The target was ADP-ribosyl-(dinitrogen reductase) hydrolase from Gammaproteobacteria, possibly a single domain of it.

Target sequence: MLEITDKIREKLKNKHNVSENMVREAFANRQGCFLKDQREKHGTIPPTHWFVSETDNGIKLKVCFIHLDGVFYIKTAYRANLSEQRIYEKYGS

Starting binder, an antibody Fv with heavy (HC) and light (LC) variable domains, each numbered sequentially from its first residue: VH: QVQLVQSGAEVKKPGSSVKVSCKASGGTLYNYLVSWVRQAPGQGLEWMGGIIQIVDKINYAQKFQGRVTITADESTSTAYMELSSLRSEDTAVYYCARNILIPLNEFGSRFSGMGIWGQGTTVTVSS VL: QSALTQPASVSASPGQSITISCTGTSSNIGGYNEVSWYQQHPGKAPKLLIFDVSKRPSGVSHRFSGSKSGNTASLTISGLQAEDEADYYCASREGVGVWVFGTGTKVTVL

This is the structural model for those sequences.
């Protein structure tokens, strides 16, 4: 189950020009694994994870989430830069 | 040694509102389910609702939907429950509790029972 | 959104064992393993005795044990002692971040 709160939906739209549908497409099209956010070792339980996937129109999207009580809570999503794409190709594929 | 310390007893008139606070010391509330539970005199426990700050999720029991508002402030490690349109039957002790967080695997977690309880806040509603 | 059903009272003599039932539905006890039990002495906050059906938190006596079958959870108190005289509540997960309590059971030590 995937959850995007009203607050996150507005952030994605206004800051990143990312729709809820783009996030759902990125989840559906995912071919790699979930990677743990390494910066989270000091404070975040449950941990934040991320992946890179494509929307149906070929936009490479980085998606960050927390999985809690069987729900994927979206924290952020935006177009992945080349560095993020390379990291994901190396460790997530 | 995490403790939940609640605000003091309150006496309220029907139709008014009450806001109860629940502050964590020696720990955090941010990544936990914080539950609100009430107990009328001589009666059982009722789950009212809960908040998970880290994912901005709030749930209310159907009985209290529309009258209860649950909020939290990460900077002070404090959760709040506000009950509006008070009636005499709202006379009760109100508890906050922090549910146990259990890791499931490398990327998931779940909540279990209410492990840590506040001392309770007596709210008396009388005309 | 009905409370879980418990017997109103149970009594026994010191040293005996008692079992408190807690009956719900497939939407709570039947569908989730997040089932817990609480002890409450008069004037005090509840204390967690059992979580996840049968697990004891640190510091809880081995005299308390829990189980479930179908839609019914059970708390057993063995070797009953005077200090066990209290109210006991079950609780179950009923959804994502949603919980429900039982009606409560008064335990009297004769």
């Amino acid at each position: 189950m995937l959850e995007i709160t009203d607050k996150i939906r507005e952030k994605l739209k206004n800051k990143h020009n990312v729709s809820e549908n783009m996030v759902r497409e990125a989840f559906a099209n995912r071919q790699g694994c979930f990677l743990k956010d390494q910066r989270e070792k000091h404070g975040t339980i449950p941990p934040t994870h991320w992946f890179v996937s494509e929307t149906d129109n070929g936009i490479k999207l980085k998606v960050c989430f927390i999985h809690l009580d069987g729900v994927f809570y979206i924290k952020t999503a935006y177009r992945a830069n080349l560095s993020e794409q390379r990291i994901y190709e190396k460790y997530g594929s | 040694q995490v403790q939940l310390v609640q605000s003091g007893a309150e006496v309220k008139k029907p139709g008014s509102s009450v806001k109860v606070s629940c502050k964590a010391s020696g720990g955090t509330l941010y990544n936990y389910l914080v539950s609100w539970v009430r107990q009328a005199p001589g009666q059982g426990l009722e789950w009212m609702g809960g908040i998970i700050q880290i994912v901005d999720k709030i749930n209310y029991a159907q009985k209290f939907q529309g009258r209860v508002t649950i909020t939290a402030d990460e900077s002070t490690s404090t959760a709040y429950m506000e009950l509006s349109s008070l009636r005499s039957e709202d006379t009760a002790v109100y508890y906050c509790a922090r549910n146990i967080l259990i890791p499931l695997n490398e990327f998931g977690s779940r909540f279990s029972g209410m492990g840590i309880w506040g001392q309770g806040t007596t709210v008396t509603v009388s005309s | 959104q009905s409370a879980l059903t418990q017997p109103a009272s149970v009594s026994a003599s010191p040293g005996q064992s008692i079992t408190i039932s807690c009956t719900g539905t497939s939407s709570n006890i039947g569908g989730y393993n997040e089932v817990s039990w609480y002890q409450q002495h008069p004037g005090k906050a509840p204390k967690l005795l059992i979580f996840d059906v049968s697990k004891r938190p640190s510091g809880v006596s081995h005299r308390f044990s829990g189980s479930k079958s179908g839609n019914t959870a059970s708390l057993t108190i063995s070797g009953l002692q005077a200090e066990d005289e209290a109210d006991y509540y079950c609780a179950s997960r009923e959804g994502v971040g949603v919980w429900v309590f039982g009606t409560g059971t008064k335990v009297t030590v004769l």

All structures, and every change in binding described here, were computed; none was measured.

The first round combined HC Gly108→Ser with LC Glu94→Ala. HC Gly108, in CDR-H3, made only slight contact with target His67, and LC Glu94, in CDR-L3, had no lasting contact with the target. Binding was evaluated for HC Gly108→Ser/LC Glu94→Ala, which was predicted to help binding, and the double mutant became the reference. Ser108 formed a hydrogen bond to His67 and packed against it, while Ala94 remained without a steady contact. The new polar contact probably contributed, although the two mutations were not separated.

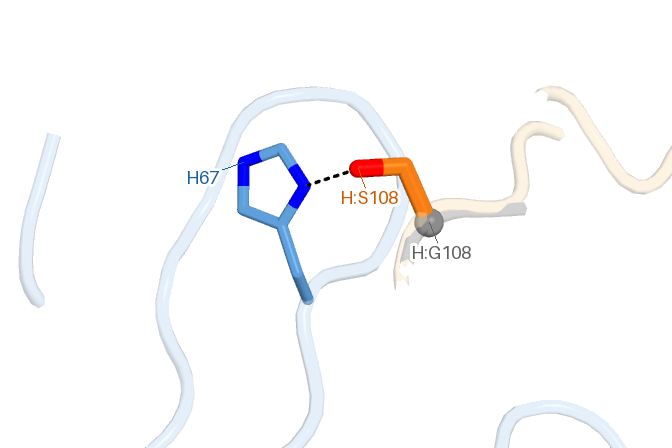
Close-up of HC Gly108→Ser, with the old side chain in gray, the new one in orange and target residue His67 in blue. These views use one predicted model apiece and draw its polar contacts as dashes; the discussion ignores those that don't recur across predictions.

The second round carried HC Ile54→Thr and HC Leu101→Tyr. In the reference, Ile54 of CDR-H2 packed on target Ile66 and its backbone hydrogen-bonded to Lys75; Leu101 of CDR-H3 packed on Ile45. Compared with the reference, HC Ile54→Thr/Leu101→Tyr was predicted to produce looser binding, and the reference was kept. Thr54 retained the backbone hydrogen bond but exchanged Ile66 for Pro46, whereas Tyr101 touched both Ile45 and Pro46. The loss of a greasy contact with Ile66 may have outweighed what the tyrosine added.

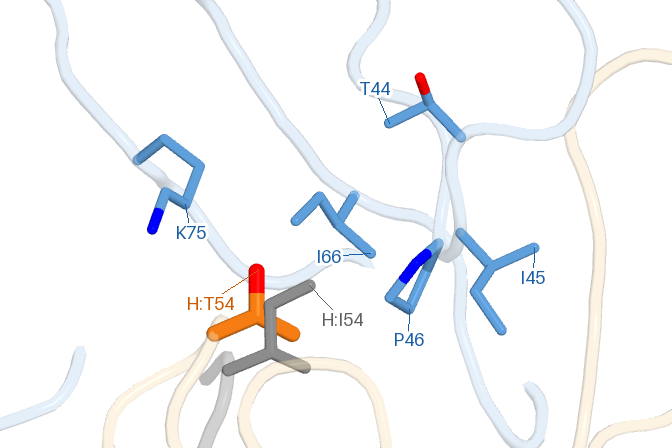
Close-up of HC Ile54→Thr, with target residues Thr44, Ile45, Pro46, Ile66 and Lys75.

In the third round, HC Leu33→Lys was paired with HC Glu106→Pro. Leu33, in CDR-H1, had no steady target contact, and Glu106, in CDR-H3, only grazed Pro47 and His49. The interaction between the target and the HC Leu33→Lys/Glu106→Pro variant was predicted to be essentially unaffected, and the reference did not change. Lys33 also lacked a steady contact, and the backbone of Pro106 hydrogen-bonded to His49. The model lost the salt bridge between LC Arg93 and target Asp69, and the contacts do not show why this carried no net cost.

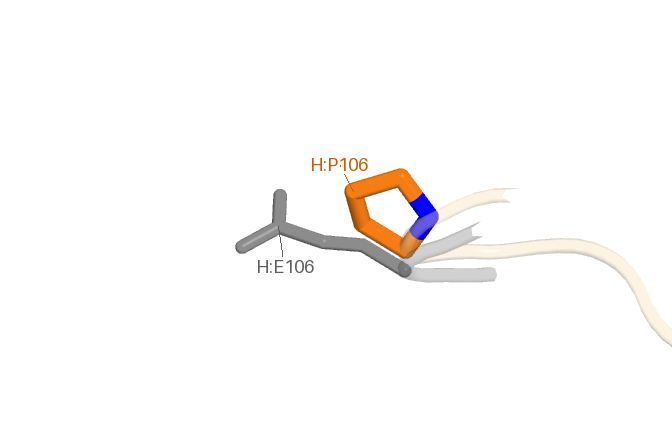
Close-up of HC Glu106→Pro, where no target residue lies close enough to be drawn.

The fourth round introduced HC Val55→Trp and HC Phe111→Asn. Val55, in CDR-H2, packed on target Ile66, Leu68 and Tyr73. Phe111, in CDR-H3, packed on Leu68 and Asp69, and its backbone hydrogen-bonded to Asp69. Binding was evaluated for HC Val55→Trp/Phe111→Asn, which was predicted to hurt binding severely; the reference stood. The model gave no dependable placement for the variant, so its new contacts could not be read. Much greater bulk at 55 and the loss of an aromatic ring at 111 are both plausible causes.

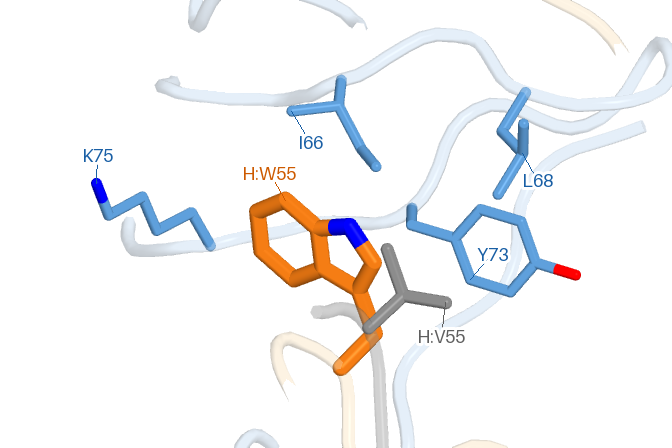
Close-up of HC Val55→Trp, with target residues Ile66, Leu68, Tyr73 and Lys75.

The fifth round shortened two side chains, with HC Ile52→Val and HC Phe107→Val. Ile52, in CDR-H2, packed on target Leu68, and Phe107, in CDR-H3, packed on Phe34, His49, His67 and Phe72. Compared with the reference, HC Ile52→Val/Phe107→Val was predicted to produce tighter binding and was adopted as the new reference. Val52 made only a marginal contact with Leu68, while Val107 kept Phe34 and His49 and took up Phe65 in place of His67 and Phe72. The contacts did not clearly account for the gain, since the smaller residues touched no more of the target than before.

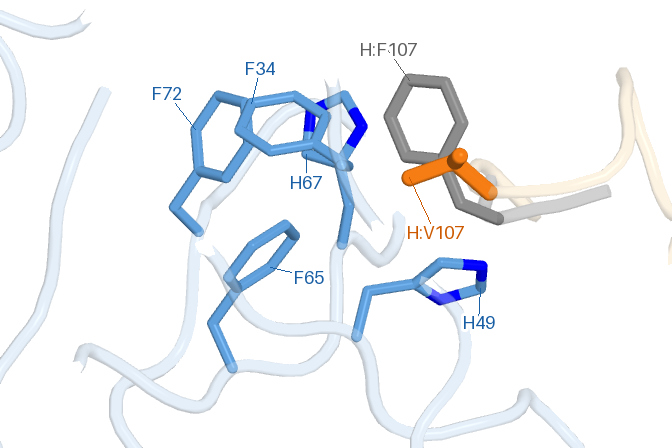
Close-up of HC Phe107→Val, with target residues Phe34, His49, Phe65, His67 and Phe72.

The sixth round tested HC Asn31→Gln with HC Ser108→Asn. The side chain of Asn31, in CDR-H1, hydrogen-bonded to the backbone of target Ile45 and packed on that residue; Ser108 hydrogen-bonded to His67 and packed on it. The interaction between the target and the HC Asn31→Gln/Ser108→Asn variant was predicted to suffer, and the reference was retained. Gln31 still packed on Ile45 but no longer formed the hydrogen bond, whereas Asn108 preserved both contacts with His67. The missing hydrogen bond at 31 was the likeliest cause.

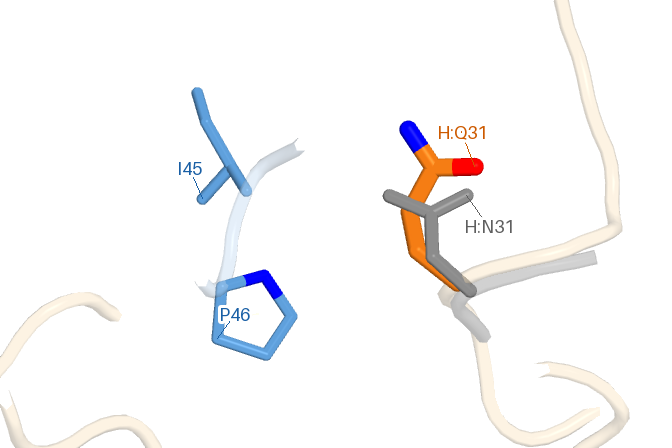
Close-up of HC Asn31→Gln, with target residues Ile45 and Pro46.

The seventh round joined HC Arg110→Trp to LC Arg93→Asn. HC Arg110, in CDR-H3, lay at the margin of target Leu68 and Asp69. LC Arg93, in CDR-L3, formed a salt bridge with Asp69 and a side-chain hydrogen bond to its backbone. Binding was evaluated for HC Arg110→Trp/LC Arg93→Asn, which was predicted to hurt binding greatly, leaving the reference in place. No trustworthy arrangement of the complex emerged. Removing two positive charges near an acidic residue offers a reasonable explanation, though the share of each is unknown.

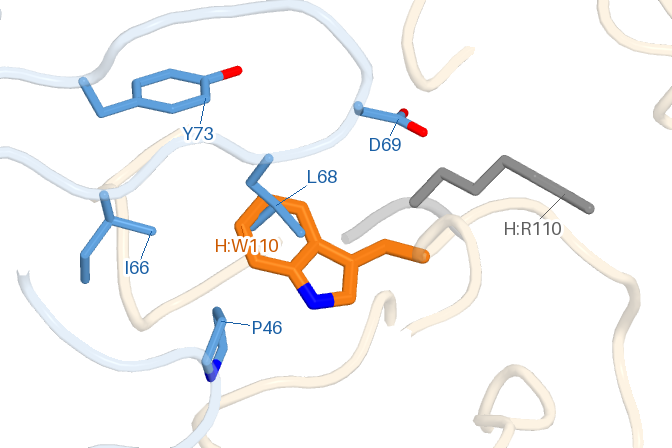
Close-up of HC Arg110→Trp, with the variant laid onto the earlier design's pose and target residues Pro46, Ile66, Leu68, Asp69 and Tyr73.

The eighth round placed HC Leu101→Arg alongside HC Ser109→Thr. Leu101 packed on target Ile45, and Ser109, also in CDR-H3, made backbone-to-backbone hydrogen bonds with His67 and Asp69. Compared with the reference, HC Leu101→Arg/Ser109→Thr was predicted to produce looser binding and was not carried forward. Arg101 remained against Ile45, and Thr109 kept its backbone hydrogen bonds while adding Pro46 and Leu68, but Val107 lost Phe34. A charged side chain against greasy Ile45 was probably unfavorable.

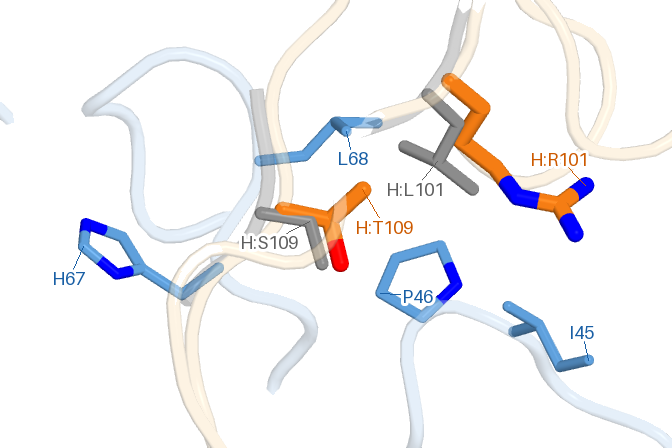
Close-up of HC Ser109→Thr and HC Leu101→Arg, with target residues Ile45, Pro46, His67 and Leu68.

The ninth round returned to the two arginines, with HC Arg110→Gly and LC Arg93→Ser. As before, HC Arg110 made marginal contact with target Leu68 and Asp69, and LC Arg93 held Asp69 through a salt bridge and a hydrogen bond. The interaction between the target and the HC Arg110→Gly/LC Arg93→Ser variant was predicted to suffer badly, and the reference persisted. Again the model offered no reliable placement. The result was consistent with a need for positive charge near Asp69, without showing which arginine mattered more.

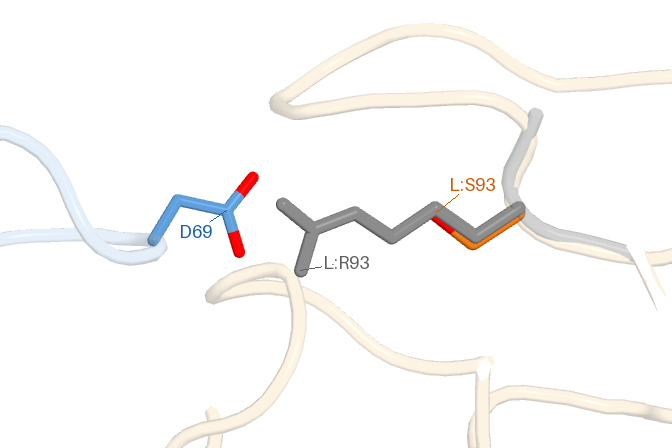
Close-up of LC Arg93→Ser, with the variant laid onto the earlier design's pose and target residue Asp69.

The tenth round comprised HC Ser108→Arg and LC Gly97→Ala. Ser108 hydrogen-bonded to target His67 and packed on it, while LC Gly97, in CDR-L3, brushed Asp69. Binding was evaluated for HC Ser108→Arg/LC Gly97→Ala, which was predicted to hurt binding, so the reference was unchanged. Arg108 kept both contacts with His67 and reached Phe72, and the backbone of Ala97 hydrogen-bonded to Asp69. These contacts, if anything richer, did not explain the loss.

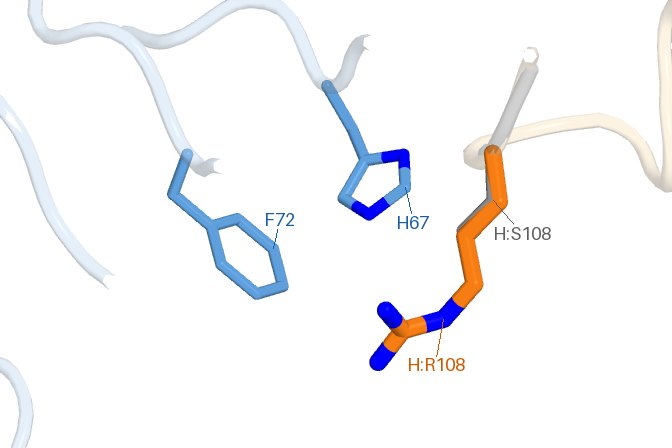
Close-up of HC Ser108→Arg, with target residues His67 and Phe72.

The eleventh round combined HC Val55→Arg with HC Arg110→Val. Val55 packed on target Ile66, Leu68 and Tyr73, and Arg110 sat at the edge of Leu68 and Asp69. Compared with the reference, HC Val55→Arg/Arg110→Val was predicted to produce much looser binding and was set aside. Arg55 kept Tyr73 and hydrogen-bonded to the backbone of Ile74 but lost Ile66 and Leu68; Val110 packed on Asp69. The backbone hydrogen bond from Ile54 to Lys75 also disappeared. Replacing a greasy side chain with a charged one beside Ile66 and Leu68 was a likely contributor.

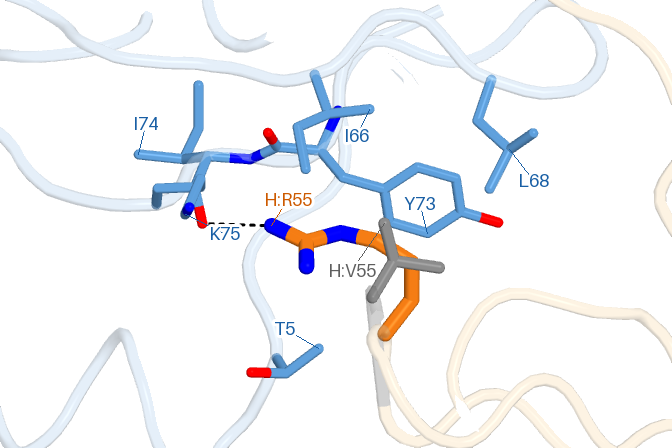
Close-up of HC Val55→Arg, with target residues Thr5, Ile66, Leu68, Tyr73, Ile74 and Lys75.

The twelfth round altered CDR-H3 at two places, HC Leu101→Ile and HC Pro103→Gln. Leu101 packed on target Ile45, and Pro103 had no lasting contact. The interaction between the target and the HC Leu101→Ile/Pro103→Gln variant was predicted to benefit, and it became the reference. Ile101 packed on both Ile45 and Pro46, and Gln103 reached Ile45 and Pro47. The broader contact with this loop probably helped, with the credit shared between the two mutations.

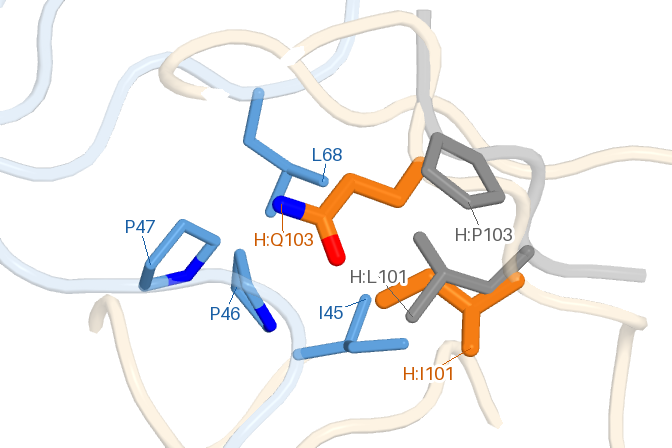
Close-up of HC Leu101→Ile and HC Pro103→Gln, with target residues Ile45, Pro46, Pro47 and Leu68.

The thirteenth round paired HC Gln103→Lys with HC Glu106→Pro. Gln103 packed on target Ile45 and Pro47, and the backbone of Glu106 now hydrogen-bonded to His49. Binding was evaluated for HC Gln103→Lys/Glu106→Pro, which was predicted to hurt binding; the reference remained. Lys103 had no steady contact, Pro106 only skimmed Pro47 and His49, and Ile101 lost Pro46. The loss of these contacts around the 45–49 stretch offered a plausible reason.

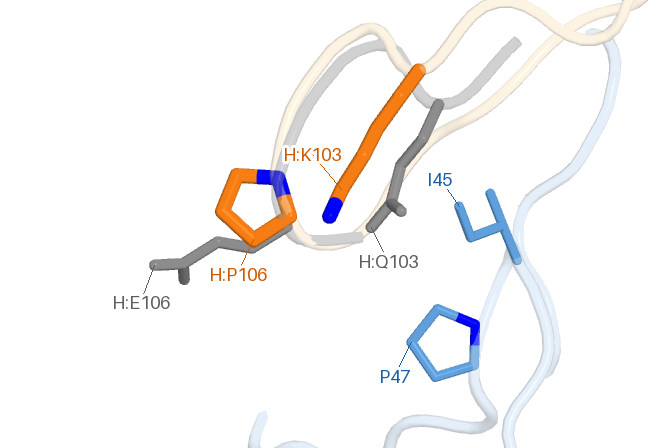
Close-up of HC Glu106→Pro and HC Gln103→Lys, with target residues Ile45 and Pro47.

The fourteenth round changed the same positions, to HC Gln103→Ile and HC Glu106→Ser. Gln103 again began against target Ile45 and Pro47, and Glu106 with its backbone hydrogen bond to His49. Compared with the reference, HC Gln103→Ile/Glu106→Ser was predicted to produce looser binding and was not adopted. Ile103 kept Ile45 but not Pro47, and Ser106 made only light contact with Pro47 and His49. Loss of the hydrogen bond to His49 may have contributed, as it could have in the preceding round.

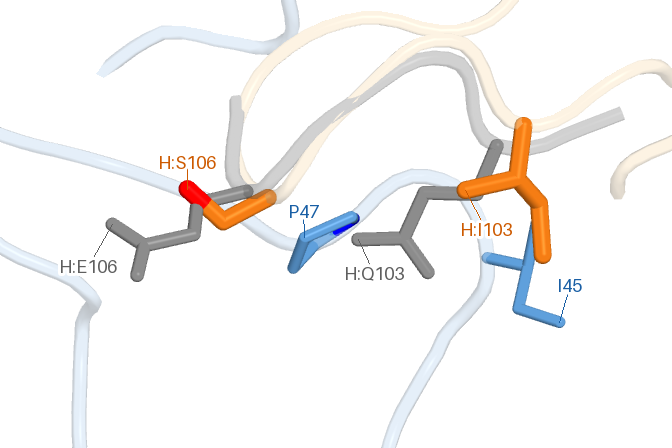
Close-up of HC Gln103→Ile and HC Glu106→Ser, with target residues Ile45 and Pro47.

The fifteenth round consisted of HC Ile101→Leu and HC Val107→Tyr. Ile101 packed on target Ile45 and Pro46, and Val107 on Phe34, His49 and Phe65. The interaction between the target and the HC Ile101→Leu/Val107→Tyr variant was predicted to suffer, and the reference was preserved. Leu101 lost Pro46, while Tyr107 exchanged Phe65 for His67 and Phe72. The narrower contact at 101 may have mattered; the contacts at 107 did not by themselves explain a loss.

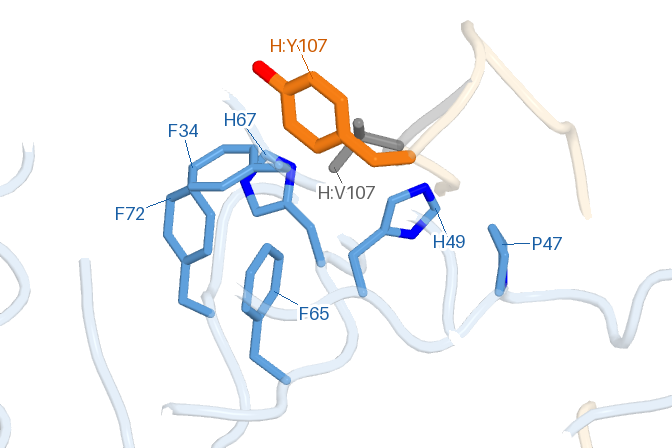
Close-up of HC Val107→Tyr, with target residues Phe34, Pro47, His49, Phe65, His67 and Phe72.

The best design was therefore the twelfth-round variant, predicted to bind far better than the starting antibody. It carried HC Ile52→Val, Leu101→Ile, Pro103→Gln, Phe107→Val and Gly108→Ser, together with LC Glu94→Ala.

Best design: VH: QVQLVQSGAEVKKPGSSVKVSCKASGGTLYNYLVSWVRQAPGQGLEWMGGIVQIVDKINYAQKFQGRVTITADESTSTAYMELSSLRSEDTAVYYCARNIIIQLNEVSSRFSGMGIWGQGTTVTVSS VL: QSALTQPASVSASPGQSITISCTGTSSNIGGYNEVSWYQQHPGKAPKLLIFDVSKRPSGVSHRFSGSKSGNTASLTISGLQAEDEADYYCASRAGVGVWVFGTGTKVTVL

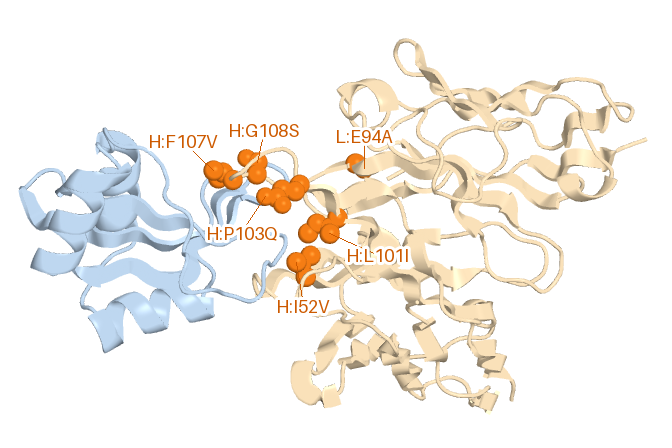
The whole final complex, with the target in pale blue, the binder in pale orange and the side chains that differ from the start as orange spheres.

Taken together, the predictions favored a binder that met the target's greasy strand surface with compact, uncharged side chains and its Asp69 with positive charge. At HC 55, valine against Ile66, Leu68 and Tyr73 was favored, and both tryptophan and arginine coincided with large losses, each alongside a second mutation. HC 101 favored isoleucine against Ile45 and Pro46 over leucine, tyrosine or arginine, and HC 107 favored valine over the aromatic residues tried, though always in combination. Glutamine at HC 103 was favored over lysine or isoleucine, but glutamate 106 was changed in both comparisons. At HC 108, a small serine facing His67 was favored; asparagine and arginine kept that contact yet appeared in weaker variants. HC Asn31 was best left able to hydrogen-bond to the backbone of Ile45. LC Arg93 and HC Arg110 were best kept near Asp69: every variant that replaced HC Arg110 was predicted to be far weaker, including one that retained LC Arg93, although that one also altered HC Val55. The changes to avoid were thus loss of these arginines, and bulk or charge at HC 55.